This tutorial follows a 76-residue minibinder against thioredoxin reductase from Treponema, an enzyme that passes electrons to the small protein thioredoxin. Everything here, structures and outcomes alike, was computed, with binding judged from a model's own view of the interface; nothing was measured in a laboratory.

Target sequence (possibly one domain of the protein): MENFDYIIVGAGPAGLSSAVYASRSGLETLVLDSVLLGGQAMQITDLENYPGVFPSINGLDFMENMKKQAIQFGAKVKIGNVLSIDKNNGKFIIKTKNEVYSSICLLIATGAIHRNLDIPGEKQFVGRGVSYCAICDGPFFRNKKIVVVGGGDSACSEATYLSTISKDIKIIHRRNEFRAQKAVVDKMLASGVVPIYNSIVKSVNGTNKVESILVENVTNHTVSSIETDAVFVFTGMIPQVSLIENLQKDEYGYILANEKMETSVEGLFVAGDVRSKSFRQIITAASDGAVAADSAGKYVRK

Starting binder sequence: MDDINFEALDFHQQTIIITFTKNPELIRRILEVIAKLPEDDKELRVEWLRFRLEEGNQSPEIKAIIEKFVEDYESR

The predicted pose of the binder on its target:
Amino acid sequence: MENFDYIIVGAGPAGLSSAVYASRSGLETLVLDSVLLGGQAMQITDLENYPGVFPSINGLDFMENMKKQAIQFGAKVKIGNVLSIDKNNGKFIIKTKNEVYSSICLLIATGAIHRNLDIPGEKQFVGRGVSYCAICDGPFFRNKKIVVVGGGDSACSEATYLSTISKDIKIIHRRNEFRAQKAVVDKMLASGVVPIYNSIVKSVNGTNKVESILVENVTNHTVSSIETDAVFVFTGMIPQVSLIENLQKDEYGYILANEKMETSVEGLFVAGDVRSKSFRQIITAASDGAVAADSAGKYVRK
Amino acid sequence: MDDINFEALDFHQQTIIITFTKNPELIRRILEVIAKLPEDDKELRVEWLRFRLEEGNQSPEIKAIIEKFVEDYESR
Repeated sequence: MENFDYIIVGAGPAGLSSAVYASRSGLETLVLDSVLLGGQAMQITDLENYPGVFPSINGLDFMENMKKQAIQFGAKVKIGNVLSIDKNNGKFIIKTKNEVYSSICLLIATGAIHRNLDIPGEKQFVGRGVSYCAICDGPFFRNKKIVVVGGGDSACSEATYLSTISKDIKIIHRRNEFRAQKAVVDKMLASGVVPIYNSIVKSVNGTNKVESILVENVTNHTVSSIETDAVFVFTGMIPQVSLIENLQKDEYGYILANEKMETSVEGLFVAGDVRSKSFRQIITAASDGAVAADSAGKYVRK
Repeated sequence: MDDINFEALDFHQQTIIITFTKNPELIRRILEVIAKLPEDDKELRVEWLRFRLEEGNQSPEIKAIIEKFVEDYESR
């Protein structure tokens, strides 16, 4: 069993920033991630809003640079799908499929992922009409029937973008008003997106590709079929919090921590998009990670 | 790049990288993973790649790499 001062779960901006600062301060540091490809930052075509990075670079290259930086200062960065975390005799015990690690401090930097609908046909038709990325897949549905599912800023903004691809576009939302900012909703409606309120998608149907969806009105429980070529799903993000069950969370499931990235569990820190916060950007995740490393160093030296 | 777990990428992650990357080596590595998939999964990936090529928004180098992969698959 390998022992570390500080183990970091997640190799996104928060995790790798923390590894840079922790290793630079002399902590024996391990980063574990199931993929090691920069988390959600991989989606960034041009990173334009990280001050100091100029000219802009893509998110994948940006994260590779952070990883190299962390390794240069002595961090170990390993592929590991963390299955469980326990605290025993003041140390954290981290189990992967093949290895067991221990540490004095632990950082959860596992980020957030897109929420699935989890309905019949969704998984089957991914890549054949079901999509989670409008810019990736939108052009394939030019002048086709498009349905967007969701009611937040992302859903409305992506629907507005898709309206430039097709005039036949609907957005399905489970309530009678959108959660998105008024300006965002107004722009979407002005673009010709047709809202379908008080409705949920029950299934995605077709033979070789998406041909229709089954929709239930949640106020009267009537069910109808809507012909569509595409279903774009933007129903929010879910924080990846399953490894730690007993931490306080906000109403959306994000882990609560103070300004030092401290949780209610001694030696357990949280950073980045998995944490409850008002503003989620690569730079704010990196800042969280640096603060967590400082706190971890103080904890280890006490 | 050698420490990246390409085999752990799901379809959504593969589509994100293929759509946004300007790095031809990432494309090659993902296509190697796709080449090893079970036939039903591989067919789905190739169908998506064919649609991506029709969009025509890749660099010439990346386009050529994907075209070769699709052509090799279809010639089986």

The site on the target was a mixed surface. Its loops supplied Ser34 to Leu37, Thr45, Asp46, Gly127, Arg128, Tyr132, Cys133 and Arg142. Helices added Met42, Gln43, Leu60, Asp61, Lys67, Ile135, Cys136, Asp137, Pro139, Phe140 and Tyr161, and strands added Ile79 and His114. Greasy patches therefore lay beside charged and polar groups. The model could not place the starting binder reliably, so its contacts could not be read. Each mutant below was compared with the best design so far.

## Mutant 1: I16Q

I16Q replaced a greasy, branched side chain in the binder's first helix with a longer, polar one. What Ile16 touched was unknown, because the starting pose was unreliable.

The effect of I16Q on binding was predicted to be favorable, and the mutation was carried forward. In the new model, the binder's Gln16 packed against the target's Gln43 and Cys136. A likely reason is that a polar amide suited the neighboring polar Gln43 better than a purely greasy side chain did.

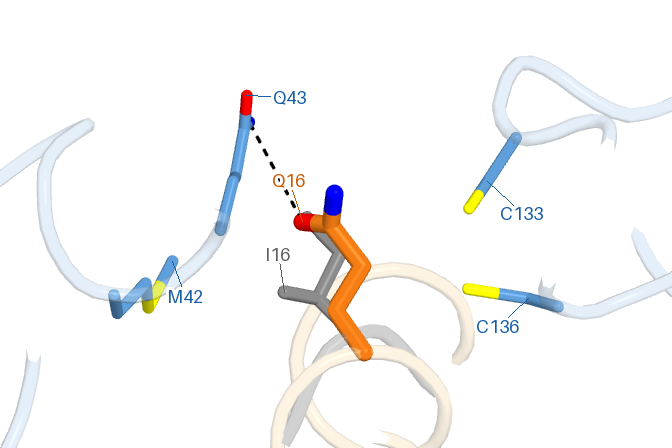
Close-up of I16Q, with the old side chain in gray, the new one in orange, and the target's Met42, Gln43, Cys133 and Cys136 in blue. These views use one predicted model apiece and draw its polar contacts as dashes; some don't hold up in repeat predictions, and the text doesn't count them.

## Mutant 2: F20K

F20K changed a residue near the end of the same helix. In the best design so far, the binder's Phe20 was buried among the target's Thr45, Cys133, Ile135 and Cys136.

Now, when it came to F20K, predicted binding to the target got worse, and Phe20 was kept. The model gave no dependable position for Lys20, so no replacement contacts could be described. The probable cause is that a charged, flexible chain was a poor substitute for an aromatic ring in a largely uncharged pocket.

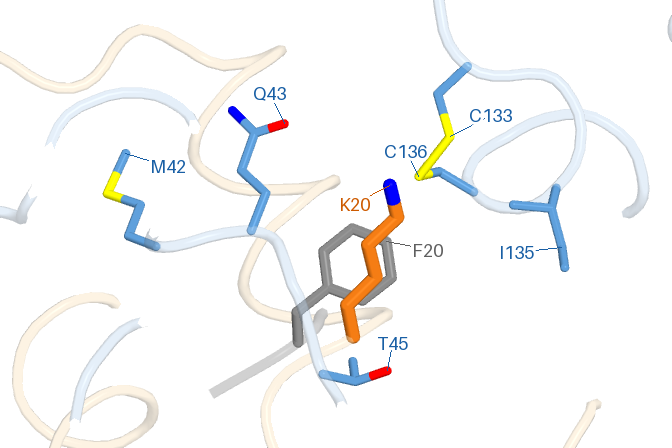
Close-up of F20K beside the target's Met42, Gln43, Thr45, Cys133, Ile135 and Cys136.

## Mutant 3: W48M

W48M fell in the binder's third helix. Trp48 did two jobs there: it hydrogen-bonded to the target's Asp137 and packed against the target's Phe140.

With W48M, predicted binding weakened, and Trp48 stayed. The pose of Met48 was too uncertain to read. Methionine is greasy and flexible, but it has no N–H group to offer an aspartate and no aromatic ring to set against Phe140, which plausibly explains the loss.

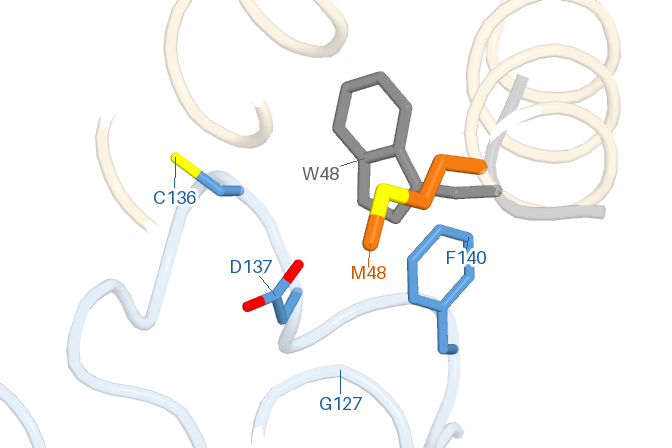
Close-up of W48M, laid onto the earlier design's pose, with the target's Gly127, Cys136, Asp137 and Phe140.

## Mutant 4: N57R

N57R put a long, positively charged side chain in a binder loop where Asn57 had made no steady contact with the target.

Assessed in silico, the N57R mutant was predicted to perform about like the best design so far, so it was not carried forward. Arg57 found no steady partner either. Contacts did appear elsewhere: the binder's Asn5 packed on the target's Val35, Lys22 formed a salt bridge with Asp46, and Arg52 hydrogen-bonded to the backbone of Ile135. The neutral result fits a position that lay outside the working interface.

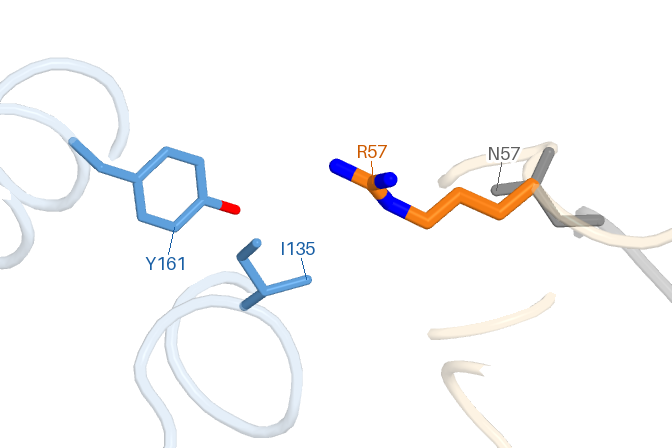
Close-up of N57R near the target's Ile135 and Tyr161.

## Mutant 5: M1Y, W48M and N57R

This mutant combined three mutations. Met1, at the start of the chain, and Asn57 had no steady target contacts, while Trp48 held Asp137 and Phe140 of the target.

In this model, the trio appeared to leave the binder far worse at binding the target, and none was kept. None of the new side chains had a trustworthy position. Losing Trp48 probably contributed, since W48M alone was also unfavorable, but the size of the drop could not be divided among the three.

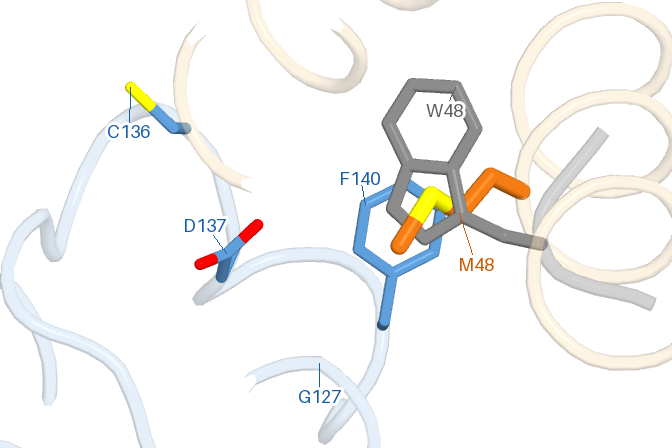
Close-up of W48M from the triple mutant, with the target's Gly127, Cys136, Asp137 and Phe140.

## Mutant 6: D3V, A8L and Q16H

Two of these mutations sat in the loop before the first helix, and the third sat within that helix. Asp3 packed on the target's Leu36 and formed a salt bridge with its Lys67. Ala8 made only faint contact with Ser34 and Val35, and Gln16 packed on Gln43 and Cys136.

The effect of the three together on binding was predicted to be detrimental, and the best design so far was unchanged. The new side chains could not be placed reliably. One plausible factor is that valine has no charge with which to answer Lys67, though the contributions of A8L and Q16H remained unknown.

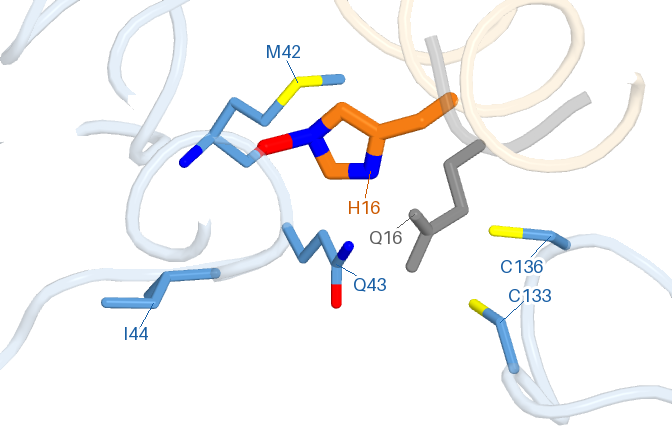
Close-up of Q16H with the target's Met42, Gln43, Ile44, Cys133 and Cys136.

## Mutant 7: F51Y

F51Y added a hydroxyl group to an aromatic ring in the third helix. Phe51 packed against the target's Phe140.

Now, when it came to F51Y, predicted binding stayed about where it was, and Phe51 was retained. Tyr51 still packed on Phe140. Elsewhere, the binder's Trp48 now packed on Cys136 and Arg52 hydrogen-bonded to the backbone of Ile135. Keeping the aromatic ring probably preserved most of what this position offered.

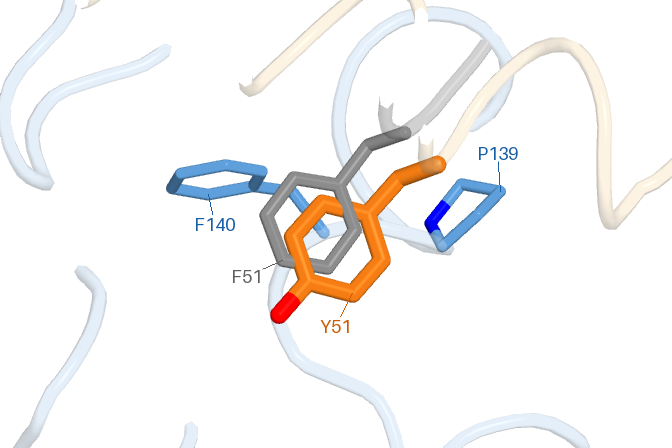
Close-up of F51Y against the target's Pro139 and Phe140.

## Mutant 8: T15S, F51A and K63A

All three mutations made a side chain smaller. Thr15, in the first helix, only grazed the target's Cys136. Phe51 packed on Phe140, and Lys63, in the fourth helix, had no steady target contact.

With T15S, F51A and K63A together, predicted binding improved by a large margin, and all three were carried forward. Ser15 lightly touched Cys136 and Asp137, Ala51 packed on both Pro139 and Phe140, and Ala63 remained without a steady contact. The binder's Arg45 and Arg52 also gained hydrogen bonds to the backbones of Gly127 and Ile135. Perhaps the smaller side chains let the helices settle more closely, but the contacts did not show which mutation deserved the credit.

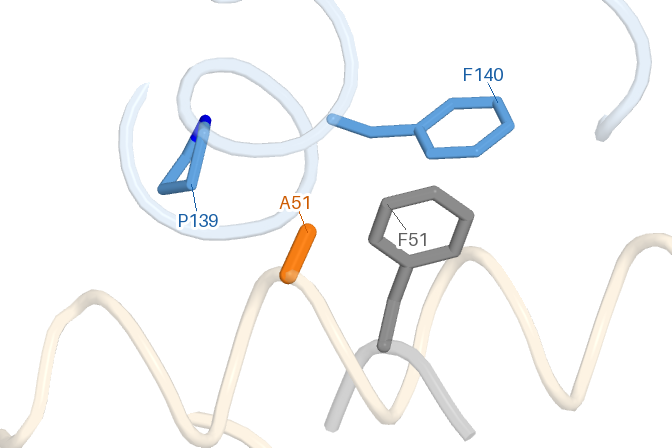
Close-up of F51A with the target's Pro139 and Phe140.

## Mutant 9: R52K

R52K exchanged one positively charged side chain for another in the third helix. Arg52 hydrogen-bonded to the backbones of the target's Ile135 and Cys136.

Assessed in silico, the R52K mutant was predicted to perform about like the best design so far, and Arg52 remained. Lys52 kept hydrogen bonds to both backbones, although a salt bridge between the binder's Glu55 and the target's Arg142 disappeared. The shared positive charge and hydrogen-bonding ability probably account for the similar result.

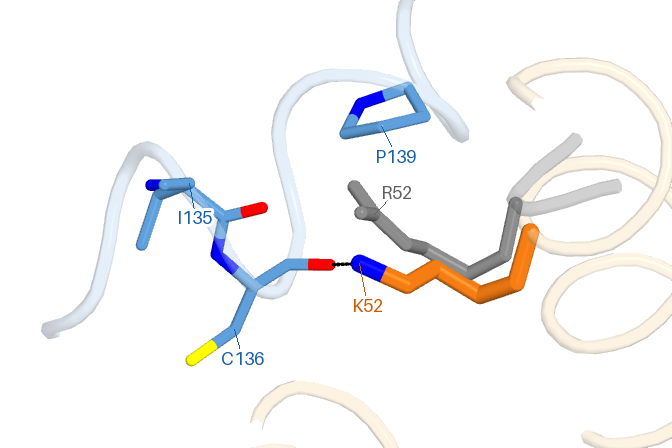
Close-up of R52K near the target's Ile135, Cys136 and Pro139.

## Mutant 10: E47V

E47V replaced a charged residue in the third helix with a small greasy one. Glu47 lay against the target's Phe140.

In this model, E47V appeared to leave the binder worse at binding the target, so Glu47 was kept. Val47 still packed on Phe140, and the listed contacts did not explain the decline. Losing the negative charge may have mattered, but that is only a possibility.

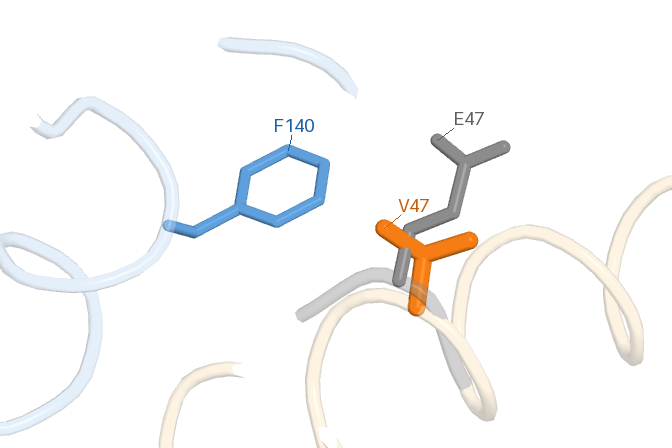
Close-up of E47V against the target's Phe140.

## Mutant 11: F11W, D40E and W48M

This mutant enlarged one aromatic residue, lengthened one acid and removed Trp48. Phe11 packed on the target's Gly127, Asp40 came only lightly near Arg128, and Trp48 engaged Asp137 and Phe140.

The combined effect on binding was predicted to be strongly detrimental, and nothing was carried forward. No new side chain had a reliable position. The lost tryptophan was again a likely contributor, while F11W and D40E could not be judged separately.

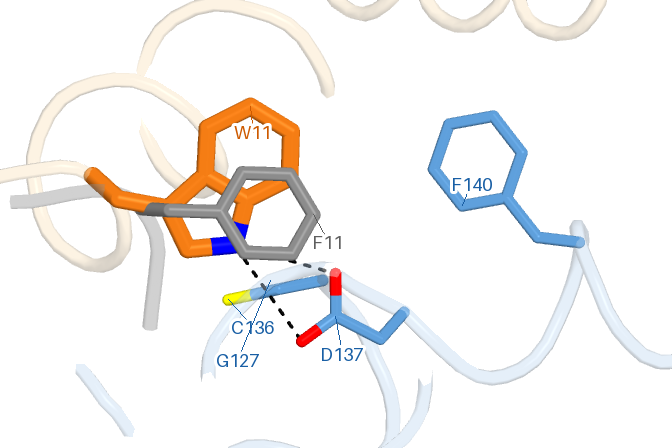
Close-up of F11W with the target's Gly127, Cys136, Asp137 and Phe140.

## Mutant 12: F20K, W48M and N57R

Three mutations seen earlier were now combined in the improved background. There, Phe20 packed on the target's Gln43, Thr45, Cys133, Ile135 and Cys136; Trp48 still held Asp137 and Phe140; and Asn57 still had no steady contact.

Now, when it came to this combination, predicted binding got far worse, and the best design so far stood. The replacements could not be placed with confidence. Removing two aromatic residues from the interface is the likeliest reason, because F20K and W48M had each been unfavorable alone and N57R had been neutral.

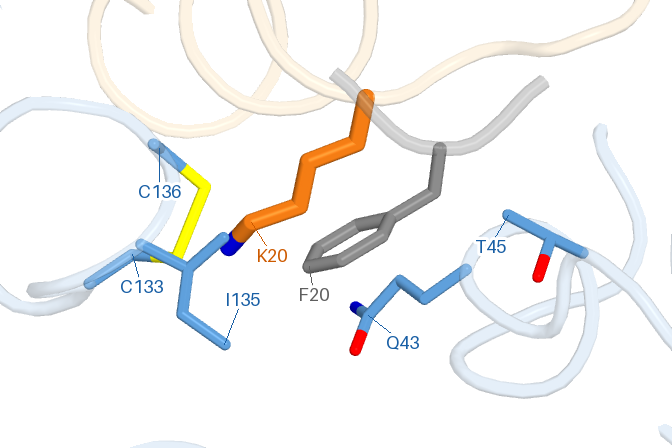
Close-up of F20K, laid onto the earlier design's pose, with the target's Gln43, Thr45, Cys133, Ile135 and Cys136.

## Mutant 13: M1Y, F11W and Q58L

Met1 and Gln58, both in loops, had no steady target contacts, while Phe11 packed on the target's Gly127. The mutations made the first two positions aromatic and greasy, respectively, and enlarged the third residue's ring system.

With M1Y, F11W and Q58L, predicted binding weakened, and all three were dropped. Tyr1 packed on the target's Glu64, Trp11 stayed against Gly127, and Leu58 touched nothing steadily. The contacts offered no clear explanation, and no single mutation could be blamed.

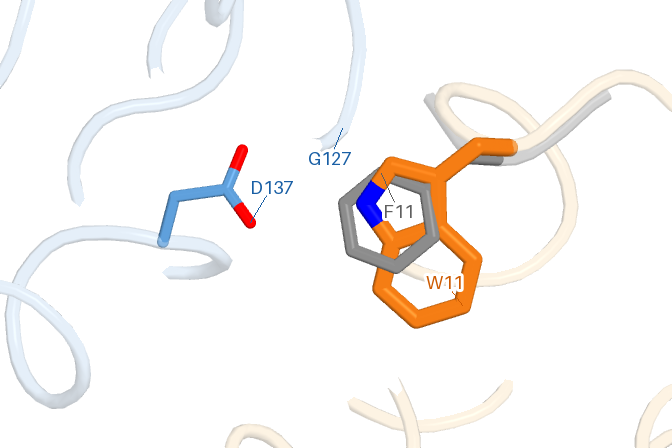
Close-up of F11W near the target's Gly127 and Asp137.

## Mutant 14: L44S

L44S replaced a greasy side chain in the third helix with a small polar one. Leu44 packed against the target's Arg128.

Assessed in silico, the L44S mutant was predicted to fall far behind the best design so far, and Leu44 was kept. Ser44 made only slight contact with Gly127, and the neighboring Arg45 lost its hydrogen bond to that residue's backbone. Serine was probably too small to replace leucine's packing surface.

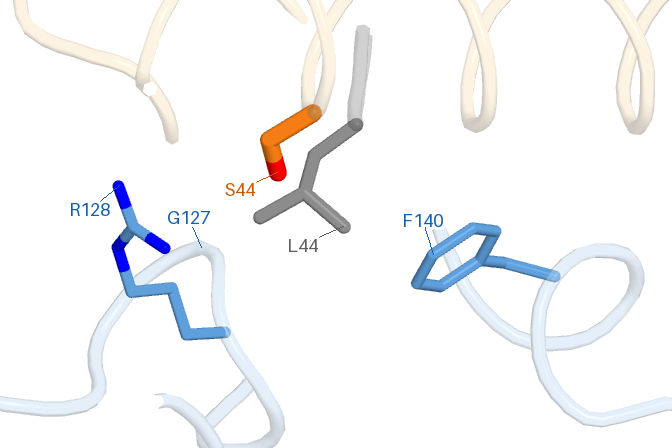
Close-up of L44S with the target's Gly127, Arg128 and Phe140.

## Mutant 15: K22A

K22A removed a positive charge from the loop after the first helix. Lys22 had only light contact with the target's Thr45 and Asp46.

In this model, K22A appeared to leave the binder worse at binding the target, and Lys22 stayed. Ala22 lightly touched Asn58 and Asp61, while the binder's Ile17 gained packing on Leu60. That gain did not make up the difference; the loss of a positive charge near Asp46 is a reasonable explanation.

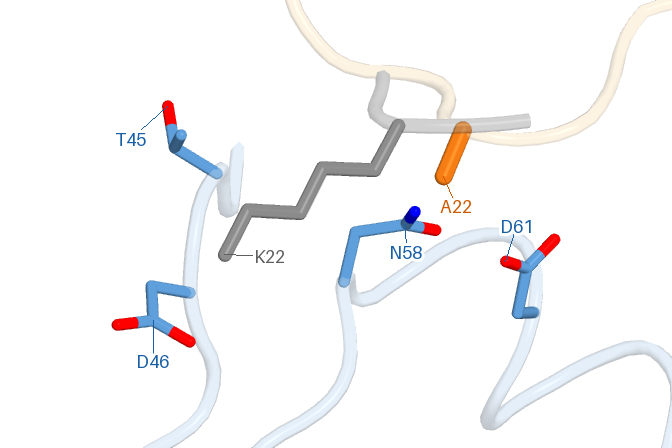
Close-up of K22A with the target's Thr45, Asp46, Asn58 and Asp61.

## Mutant 16: Q16N

Q16N kept the amide but shortened the side chain. Gln16 hydrogen-bonded to the target's Gln43 and packed on Gln43 and Cys136.

The effect of Q16N on binding was predicted to be detrimental, so Gln16 was retained. Asn16 still packed on both target residues but lost the hydrogen bond. The shorter side chain probably reached Gln43 less well.

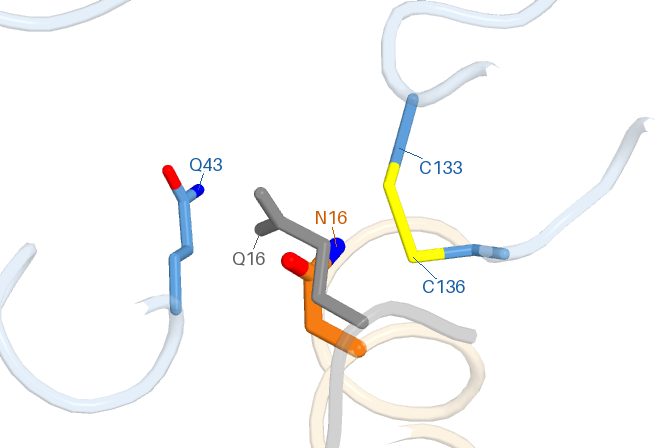
Close-up of Q16N with the target's Gln43, Cys133 and Cys136.

## The best design and what the target wants

The overall best was the design from mutant 8, which carried I16Q, T15S, F51A and K63A and was predicted to bind far better than the start.

Final binder sequence: MDDINFEALDFHQQSQIITFTKNPELIRRILEVIAKLPEDDKELRVEWLRARLEEGNQSPEIAAIIEKFVEDYESR

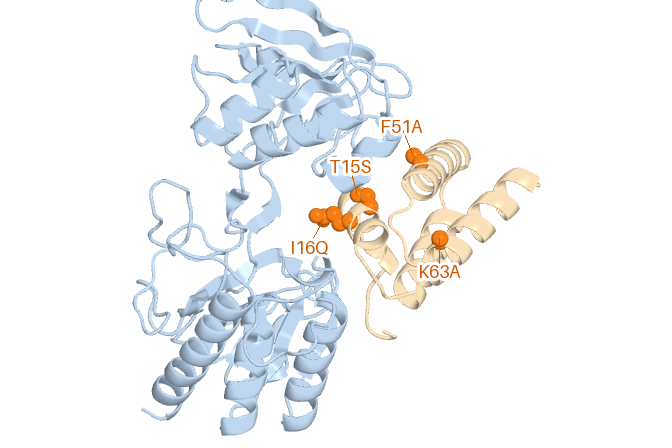
The whole final complex, with the target in pale blue, the binder in pale orange, and the side chains that differ from the start as orange spheres.

The predictions favor a binder that anchors two helices with well-matched side chains. In the first, position 20 wants an aromatic residue for the pocket around Cys133, Ile135 and Cys136, and lysine should be avoided. Position 16 wants glutamine, with both its polarity and its length; isoleucine and asparagine were each predicted to be worse, and histidine was tried only in company.

In the third helix, position 48 favors tryptophan, which can address both Asp137 and Phe140. Position 44 needs a greasy side chain of leucine's size against Arg128, not serine. Position 52 accepts arginine or lysine, either of which can hydrogen-bond to the target's backbone. Glutamate is preferred over valine at position 47, for reasons the contacts leave open. Alanine at position 51 belongs to the best combination, but its own share is unproven.

At the edges, a positive charge at position 22 suits the ground near Asp46. An acid at position 3 can pair with Lys67, though its value was never tested alone. Position 57 gained nothing from added charge. Overall, the predictions favor protecting the central aromatic and polar contacts before decorating loops that do not reach the target.